Engineer: The target is 2-amino-4-hydroxy-6-hydroxymethyldihydropteridine pyrophosphokinase from Alphaproteobacteria.

Target sequence: MSNQIIIGIGGNINSEDGTHPVKICNKAICSLQQYSIKVKKQSKWYNSEAIPKSDQPNFFNCVVIAKTKLNENDVLETLHKIEEKFGRTRDKINDPRSIDLDLIDYSNKVCKNNKLIIPHPRAHLRKFVMGPLAEINPDWMHPILKVNVLDILKKLDKQKLEEASI

Starting minibinder: QIDFDKDLFLKVIVQDTDDDDESIRYLEKDDGKNYYKAIFKGDEVLVEEISKEEFEKIKKLNQ

Folding the sequences together gives this model.
Amino acid sequence: MSNQIIIGIGGNINSEDGTHPVKICNKAICSLQQYSIKVKKQSKWYNSEAIPKSDQPNFFNCVVIAKTKLNENDVLETLHKIEEKFGRTRDKINDPRSIDLDLIDYSNKVCKNNKLIIPHPRAHLRKFVMGPLAEINPDWMHPILKVNVLDILKKLDKQKLEEASI
Amino acid sequence: QIDFDKDLFLKVIVQDTDDDDESIRYLEKDDGKNYYKAIFKGDEVLVEEISKEEFEKIKKLNQ
Repeated sequence: MSNQIIIGIGGNINSEDGTHPVKICNKAICSLQQYSIKVKKQSKWYNSEAIPKSDQPNFFNCVVIAKTKLNENDVLETLHKIEEKFGRTRDKINDPRSIDLDLIDYSNKVCKNNKLIIPHPRAHLRKFVMGPLAEINPDWMHPILKVNVLDILKKLDKQKLEEASI
Repeated sequence: QIDFDKDLFLKVIVQDTDDDDESIRYLEKDDGKNYYKAIFKGDEVLVEEISKEEFEKIKKLNQ
């Protein structure tokens, strides 16, 4: 019995060797297969809002829909393992992670405990999640808010989100 | 030859299938010159090299 899950992926800095964050994220997404998470859909890559004038790095975001037999806790643990594998630089540099993997939804369930909140508690406030999610699953209903992703997006029109040039 | 532990991919297209245990990916290798179709099923992967033209056709169909 497989569960459908939604994962948000993001990256904003090159790795220590200068590798583009999208390449690192794609490698991490590909590695999900090794952990019993079968990616079924992947959105385009997007650039999310950067405040103009500053030297803030570009943020790249996408969303995937996957199937898995792993339970909620095992999915979260797996995503953390992948973040560690692809996100940390060496000991000499305490740089921020180059990738983030967020569990957005697990079979449209609602679950809340000390370590796990499903659906992701802030996903509905983030255009860089809701936009790509709407691209690949425009029928998605938020299980708590009972609102369709397209209607959620209407409330996020002040956030900038553009398709990345890839 | 693809090594999924070492190789990097700039462009990836995921093709959905009716089989929960199956995943199909079309990949542009980091060199921008080599293109692949990878079929993941269960614990196995079958990899076929494809042309850039075939990759671009798949890309347009999934837009």

Analyst: All structures and outcomes here are computed, not measured.

Engineer: What happens with binder replacements Asp19 to Glu, Asp30 to Glu and Phe40 to Met?

Analyst: The candidate is predicted to bind far more weakly, with no reliable placement. Originally, loop residue Asp19 hydrogen-bonds through backbone to target Lys40, Asp30 forms a salt bridge with target Lys23, and strand residue Phe40 rests against target Gln33. The charges are preserved, so longer acids or the missing ring may be responsible.

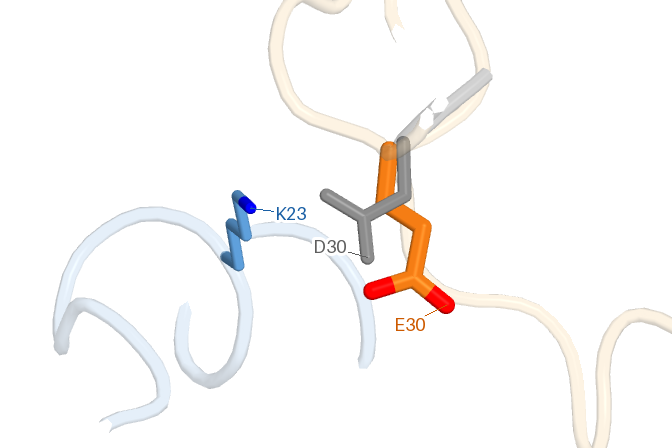
Binder Asp30 to Glu beside target Lys23, with the old side chain gray, the new one orange and target residues blue. The close-ups each come from a single predicted structure, whose polar contacts are dashed; the text goes by what most predictions agree on, which may be fewer bonds.

Engineer: And Leu10 to Asn with Val14 to Met?

Analyst: It underperforms badly in silico, and its position is uncertain. Both sit in the binder's first strand, where Leu10 contacts target Lys23 and Ile166, and Val14 lies along the target strand from Val39 to Gln42. Asparagine gives up hydrophobic surface, while methionine may fit poorly where compact valine sat.

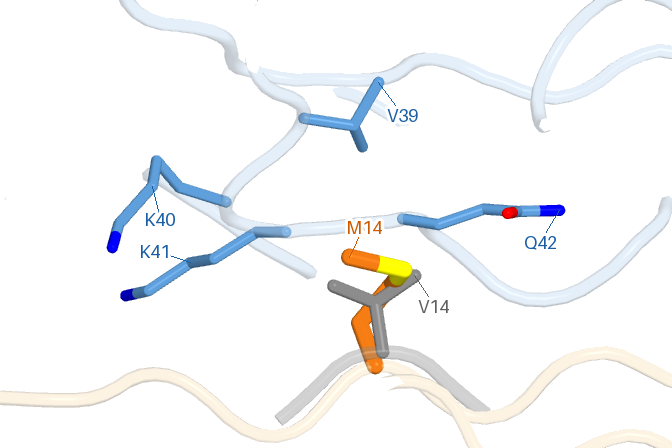
Binder Val14 to Met with target Val39, Lys40, Lys41 and Gln42.

Engineer: What about Asp5 to Gln, Asp20 to Leu and Glu22 to Met?

Analyst: By the model, binding is much less likely, and no arrangement is convincing. In the incumbent, still the starting design, Asp5 hydrogen-bonds to target Lys27 and Gln34, Asp20 pairs with target Lys67, and Glu22 has a backbone bond to target Lys40. Removing these acids probably suits a lysine-rich surface poorly.

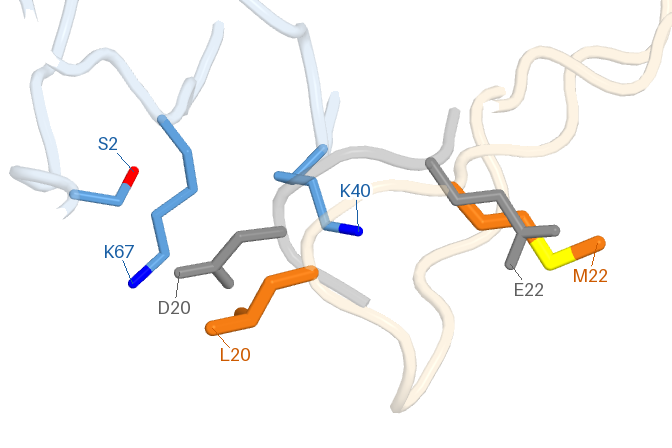
Binder Asp20 to Leu and Glu22 to Met with target Ser2, Lys40 and Lys67.

Engineer: How do Asp19 to Tyr and Ser23 to Phe fare?

Analyst: They come out far behind in the prediction, without a dependable complex. Binder Ser23, in the second strand, hydrogen-bonds to the backbone of target Val39, while Asp19 bonds to target Lys40. Bulky rings could obstruct such close approaches.

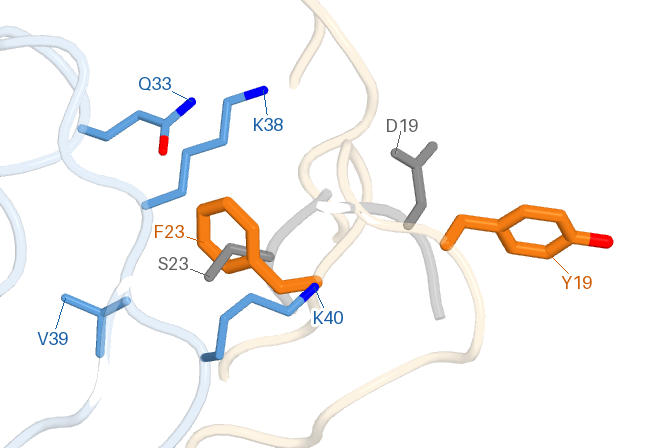
Binder Ser23 to Phe and Asp19 to Tyr with target Gln33, Lys38, Val39 and Lys40.

Engineer: Take Lys11 to Leu, Asp20 to Glu and Arg25 to Lys.

Analyst: Predicted binding is much weaker, and the docking is unresolved. Binder strand residues Lys11 and Arg25 only graze the target. Asp20 has the clearest role, so its salt bridge to target Lys67 may depend on length as well as charge, though that replacement isn't isolated.

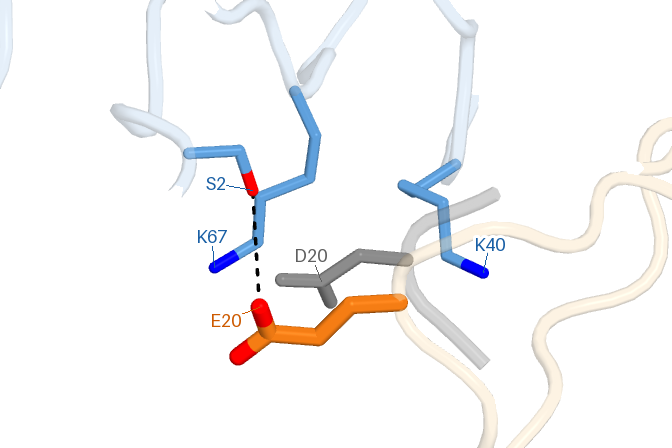
Binder Asp20 to Glu with target Ser2, Lys40 and Lys67.

Engineer: What do Lys11 to Pro, Thr17 to Glu and Phe40 to Leu do?

Analyst: This candidate underperforms by a wide margin in silico and lacks a trustworthy placement. Proline could distort the binder's first strand. Glutamate removes the loop hydroxyl with which Thr17 can bond to target Lys40, and leucine removes the ring beside target Gln33.

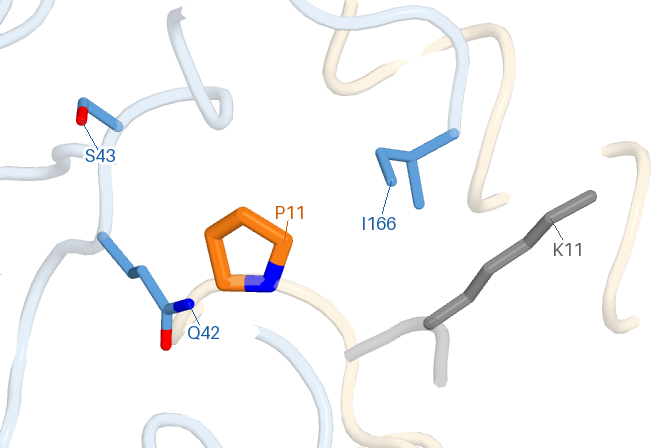
Binder Lys11 to Pro, overlaid on the incumbent's pose, with target Gln42, Ser43 and Ile166.

Engineer: And Leu10 to Asp with Asp16 to Asn?

Analyst: The pair comes out behind in the prediction. Binder Asp10 gains a salt bridge to target Lys23 but loses leucine's contact with Ile166 and backbone bond to Asn26. In the loop, binder Asn16 still touches target Lys41 but gives up the salt bridge to Lys40. Binder Phe9 also loses its bond to target Asn26. New charge pairs, including binder Asp5 with target Lys85, apparently don't compensate.

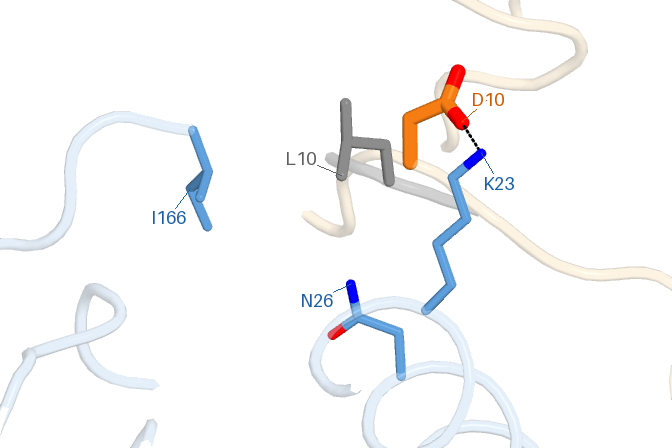
Binder Leu10 to Asp with target Lys23, Asn26 and Ile166.

Engineer: What about Asp5 to Glu and Asp20 to Arg?

Analyst: It is far less likely to bind, by the model, which finds no settled arrangement. Arginine puts positive charge where binder Asp20 paired with target Lys67, so repulsion is plausible. Lengthening binder Asp5 could also disturb its bond to target Gln34.

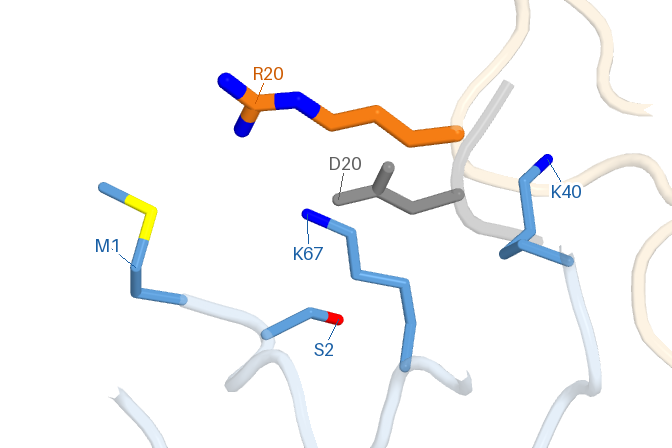
Binder Asp20 to Arg with target Met1, Ser2, Lys40 and Lys67.

Engineer: How about Lys11 to Arg and Gln15 to Leu?

Analyst: This outperforms in silico and becomes the incumbent. In the binder's first strand, position 11 still grazes target Asn26, though no longer Ile166, and position 15 still skims target Lys40. Binder Asp30 even loses its salt bridge to target Lys23. The contacts don't explain the gain.

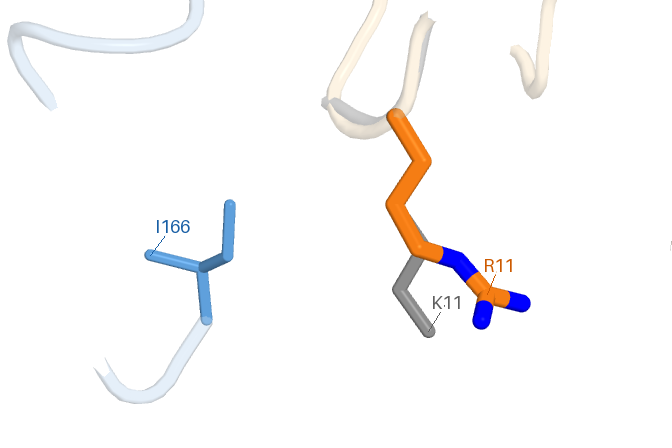
Binder Lys11 to Arg beside target Ile166.

Engineer: On that background, what of Phe9 to Asp and Asp19 to Thr?

Analyst: It is predicted to bind much more weakly, with no credible docking. These binder loop residues made backbone bonds, Phe9 to target Asn26 and Asp19 to target Lys40. Side chains can still influence such bonds by shaping the loop, and burying an acid in place of phenylalanine could be costly.

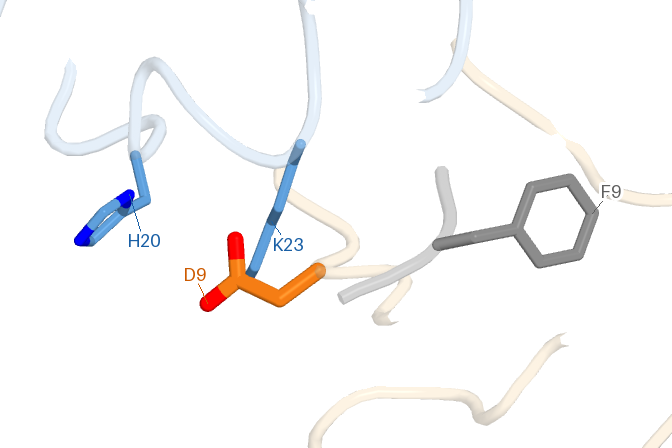
Binder Phe9 to Asp, overlaid on the incumbent's pose, with target His20 and Lys23.

Engineer: And Asp3 to Asn, Lys6 to Asp and Arg25 to Leu?

Analyst: The candidate comes out ahead in the prediction, and all its replacements carry forward. Binder Leu25 trades arginine's hydrogen bond to target Gln42, present in the previous incumbent, for packing against Cys30 and Gln33 on the target helix. Binder Phe9 also reaches target Cys30. Position 3 makes no lasting contact and position 6 only brushes target Lys27, so hydrophobic cover of the helix is a plausible explanation, though not an isolated one.

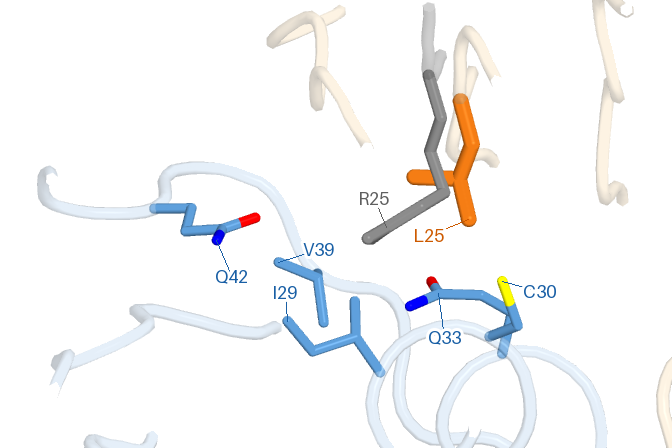
Binder Arg25 to Leu with target Ile29, Cys30, Gln33, Val39 and Gln42.

Engineer: What happens with Asp6 to Glu, Asp16 to Gln and Phe40 to Ile?

Analyst: Binding is less likely, by the model. Binder Phe40 spanned target Gln33, Gln34 and Lys38, whereas isoleucine reaches only Gln33. Uncharged Gln16 shifts from target Lys40 to Lys41, binder Thr17 loses its backbone bond to Lys40, and Glu6 remains peripheral. Losing the broad ring or the loop's charge may account for it.

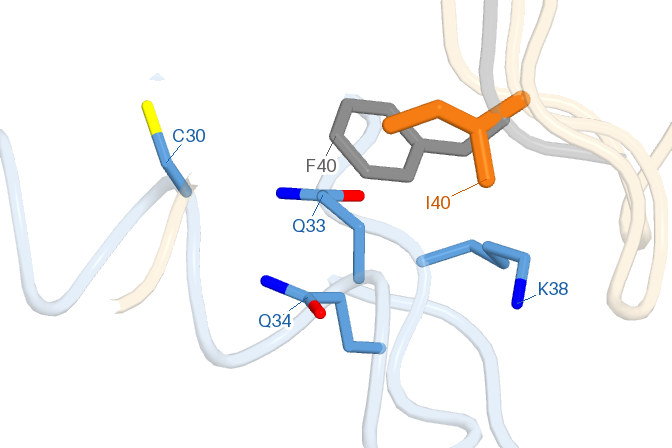
Binder Phe40 to Ile with target Cys30, Gln33, Gln34 and Lys38.

Engineer: What about Asp30 to Gln and Gly42 to Asp?

Analyst: The prediction is about level, so the incumbent stays. Binder Gln30 still rests against target Lys23, and Asp42 keeps the backbone bond to target Lys38. Both loop sites seem tolerant of these replacements. A new salt bridge from binder Asp21 to target Lys69 brings no evident net benefit.

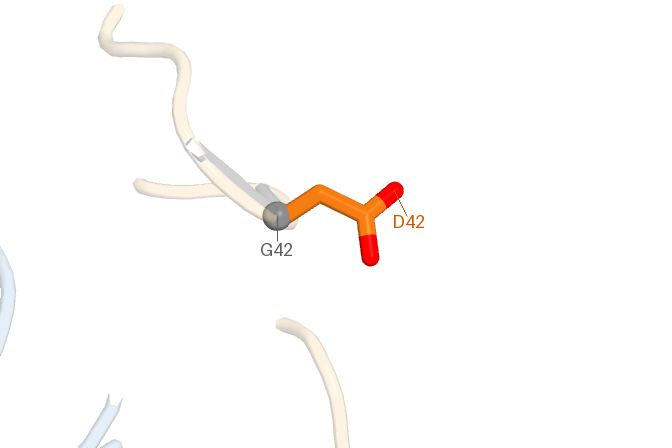
Binder Gly42 to Asp, with no target residue near enough to draw.

Engineer: And Glu22 to Gly with Ser23 to Ile?

Analyst: It falls far behind in the prediction. Binder Gly22 keeps the backbone bond to target Lys40. Ile23 touches target Gln33, Val39 and Lys40, but loses the hydrogen bond serine now makes to Gln33 and its contact with Lys38. Binder Val14 and Phe40 also shed contacts. Isoleucine may crowd the site, and glycine may loosen the strand.

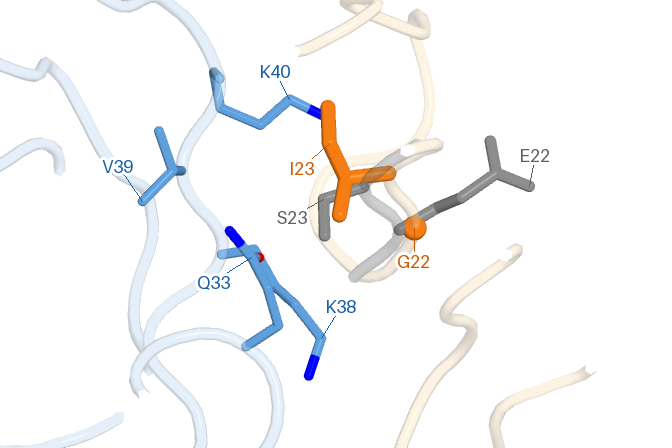
Binder Ser23 to Ile and Glu22 to Gly with target Gln33, Lys38, Val39 and Lys40.

Engineer: How do Asp6 to Lys, Phe9 to Leu and Asp16 to Glu fare?

Analyst: This candidate is predicted to bind more tightly and takes over as incumbent. Binder Leu9 keeps the backbone bond to target Asn26 and now nestles against that residue instead of Cys30. Glu16 moves from target Lys40 to Lys41, staying acidic beside the lysines. The restored Lys6 just brushes target Lys27. These modest shifts don't single out a cause.

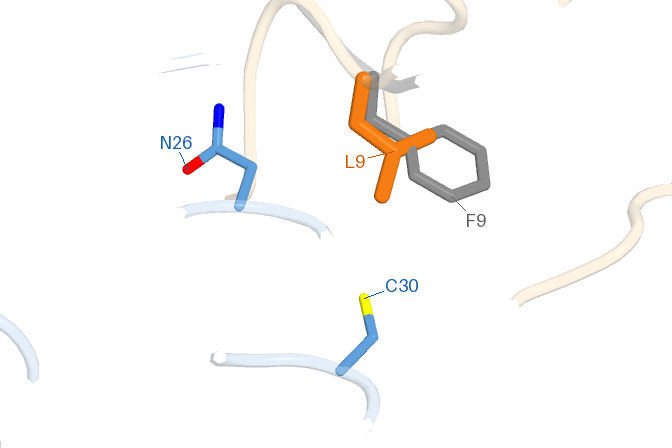
Binder Phe9 to Leu with target Asn26 and Cys30.

Engineer: What about Glu16 to Met and Ser23 to Lys?

Analyst: It underperforms heavily in silico, with no reliable placement. Methionine removes the acid beside target Lys41, and lysine puts a long, positive side chain where serine bonded to target Gln33 and touched Lys38. Charge mismatch and crowding are both plausible.

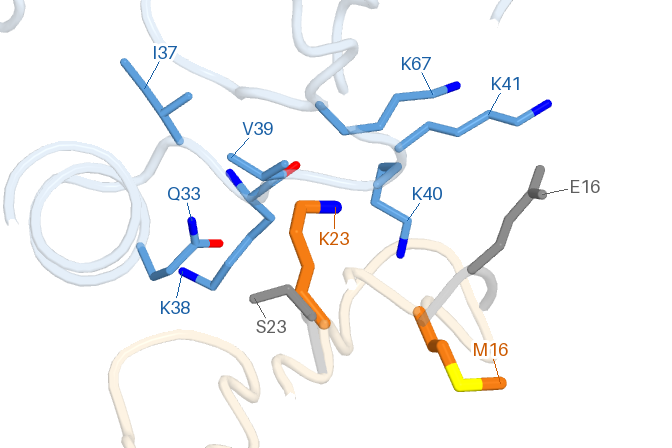
Binder Ser23 to Lys and Glu16 to Met, overlaid on the incumbent's pose, with target Gln33, Lys38, Lys40 and Lys41.

Engineer: Which design is best overall?

Analyst: The incumbent, which carries Asp3 to Asn, Phe9 to Leu, Lys11 to Arg, Gln15 to Leu, Asp16 to Glu and Arg25 to Leu. It comes out far ahead of the start in the prediction, with a confidently modelled interface.

Its sequence is: QINFDKDLLLRVIVLETDDDDESILYLEKDDGKNYYKAIFKGDEVLVEEISKEEFEKIKKLNQ

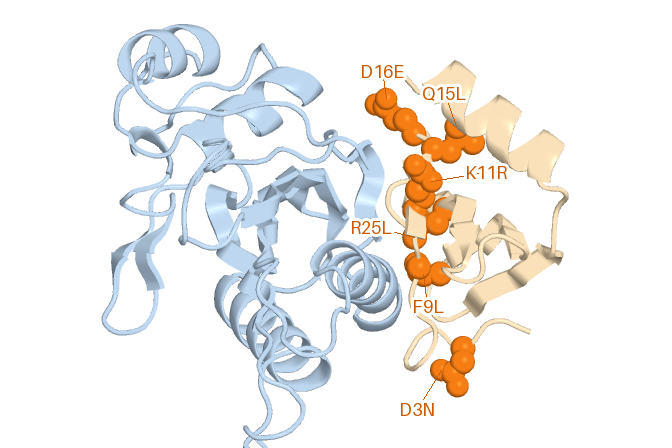
The whole final complex, with the target pale blue, the binder pale orange and side chains that differ from the start as orange spheres.

Engineer: So what does this target want from a binder?

Analyst: The predictions favor acids facing its lysines: binder Asp5 at target Lys85, Asp20 at Lys67, and Asp or Glu at binder position 16 near Lys40 and Lys41. They favor hydrophobic binder residues at 9 and 10 by target Asn26, Val14 on the target strand, Leu25 over target Cys30, and a Phe40 ring across target Gln33 and Lys38. Small, polar binder Ser23 fits beside target Gln33, while Thr17, Asp19 and Glu22 hydrogen-bond to target Lys40.

On the binder, they disfavor enlarging Ser23, replacing Asp19 or Asp20 even with glutamate, making position 10 polar, neutralizing position 16 and removing the Phe40 ring. Replacements always came in groups, so each single-position preference remains an inference.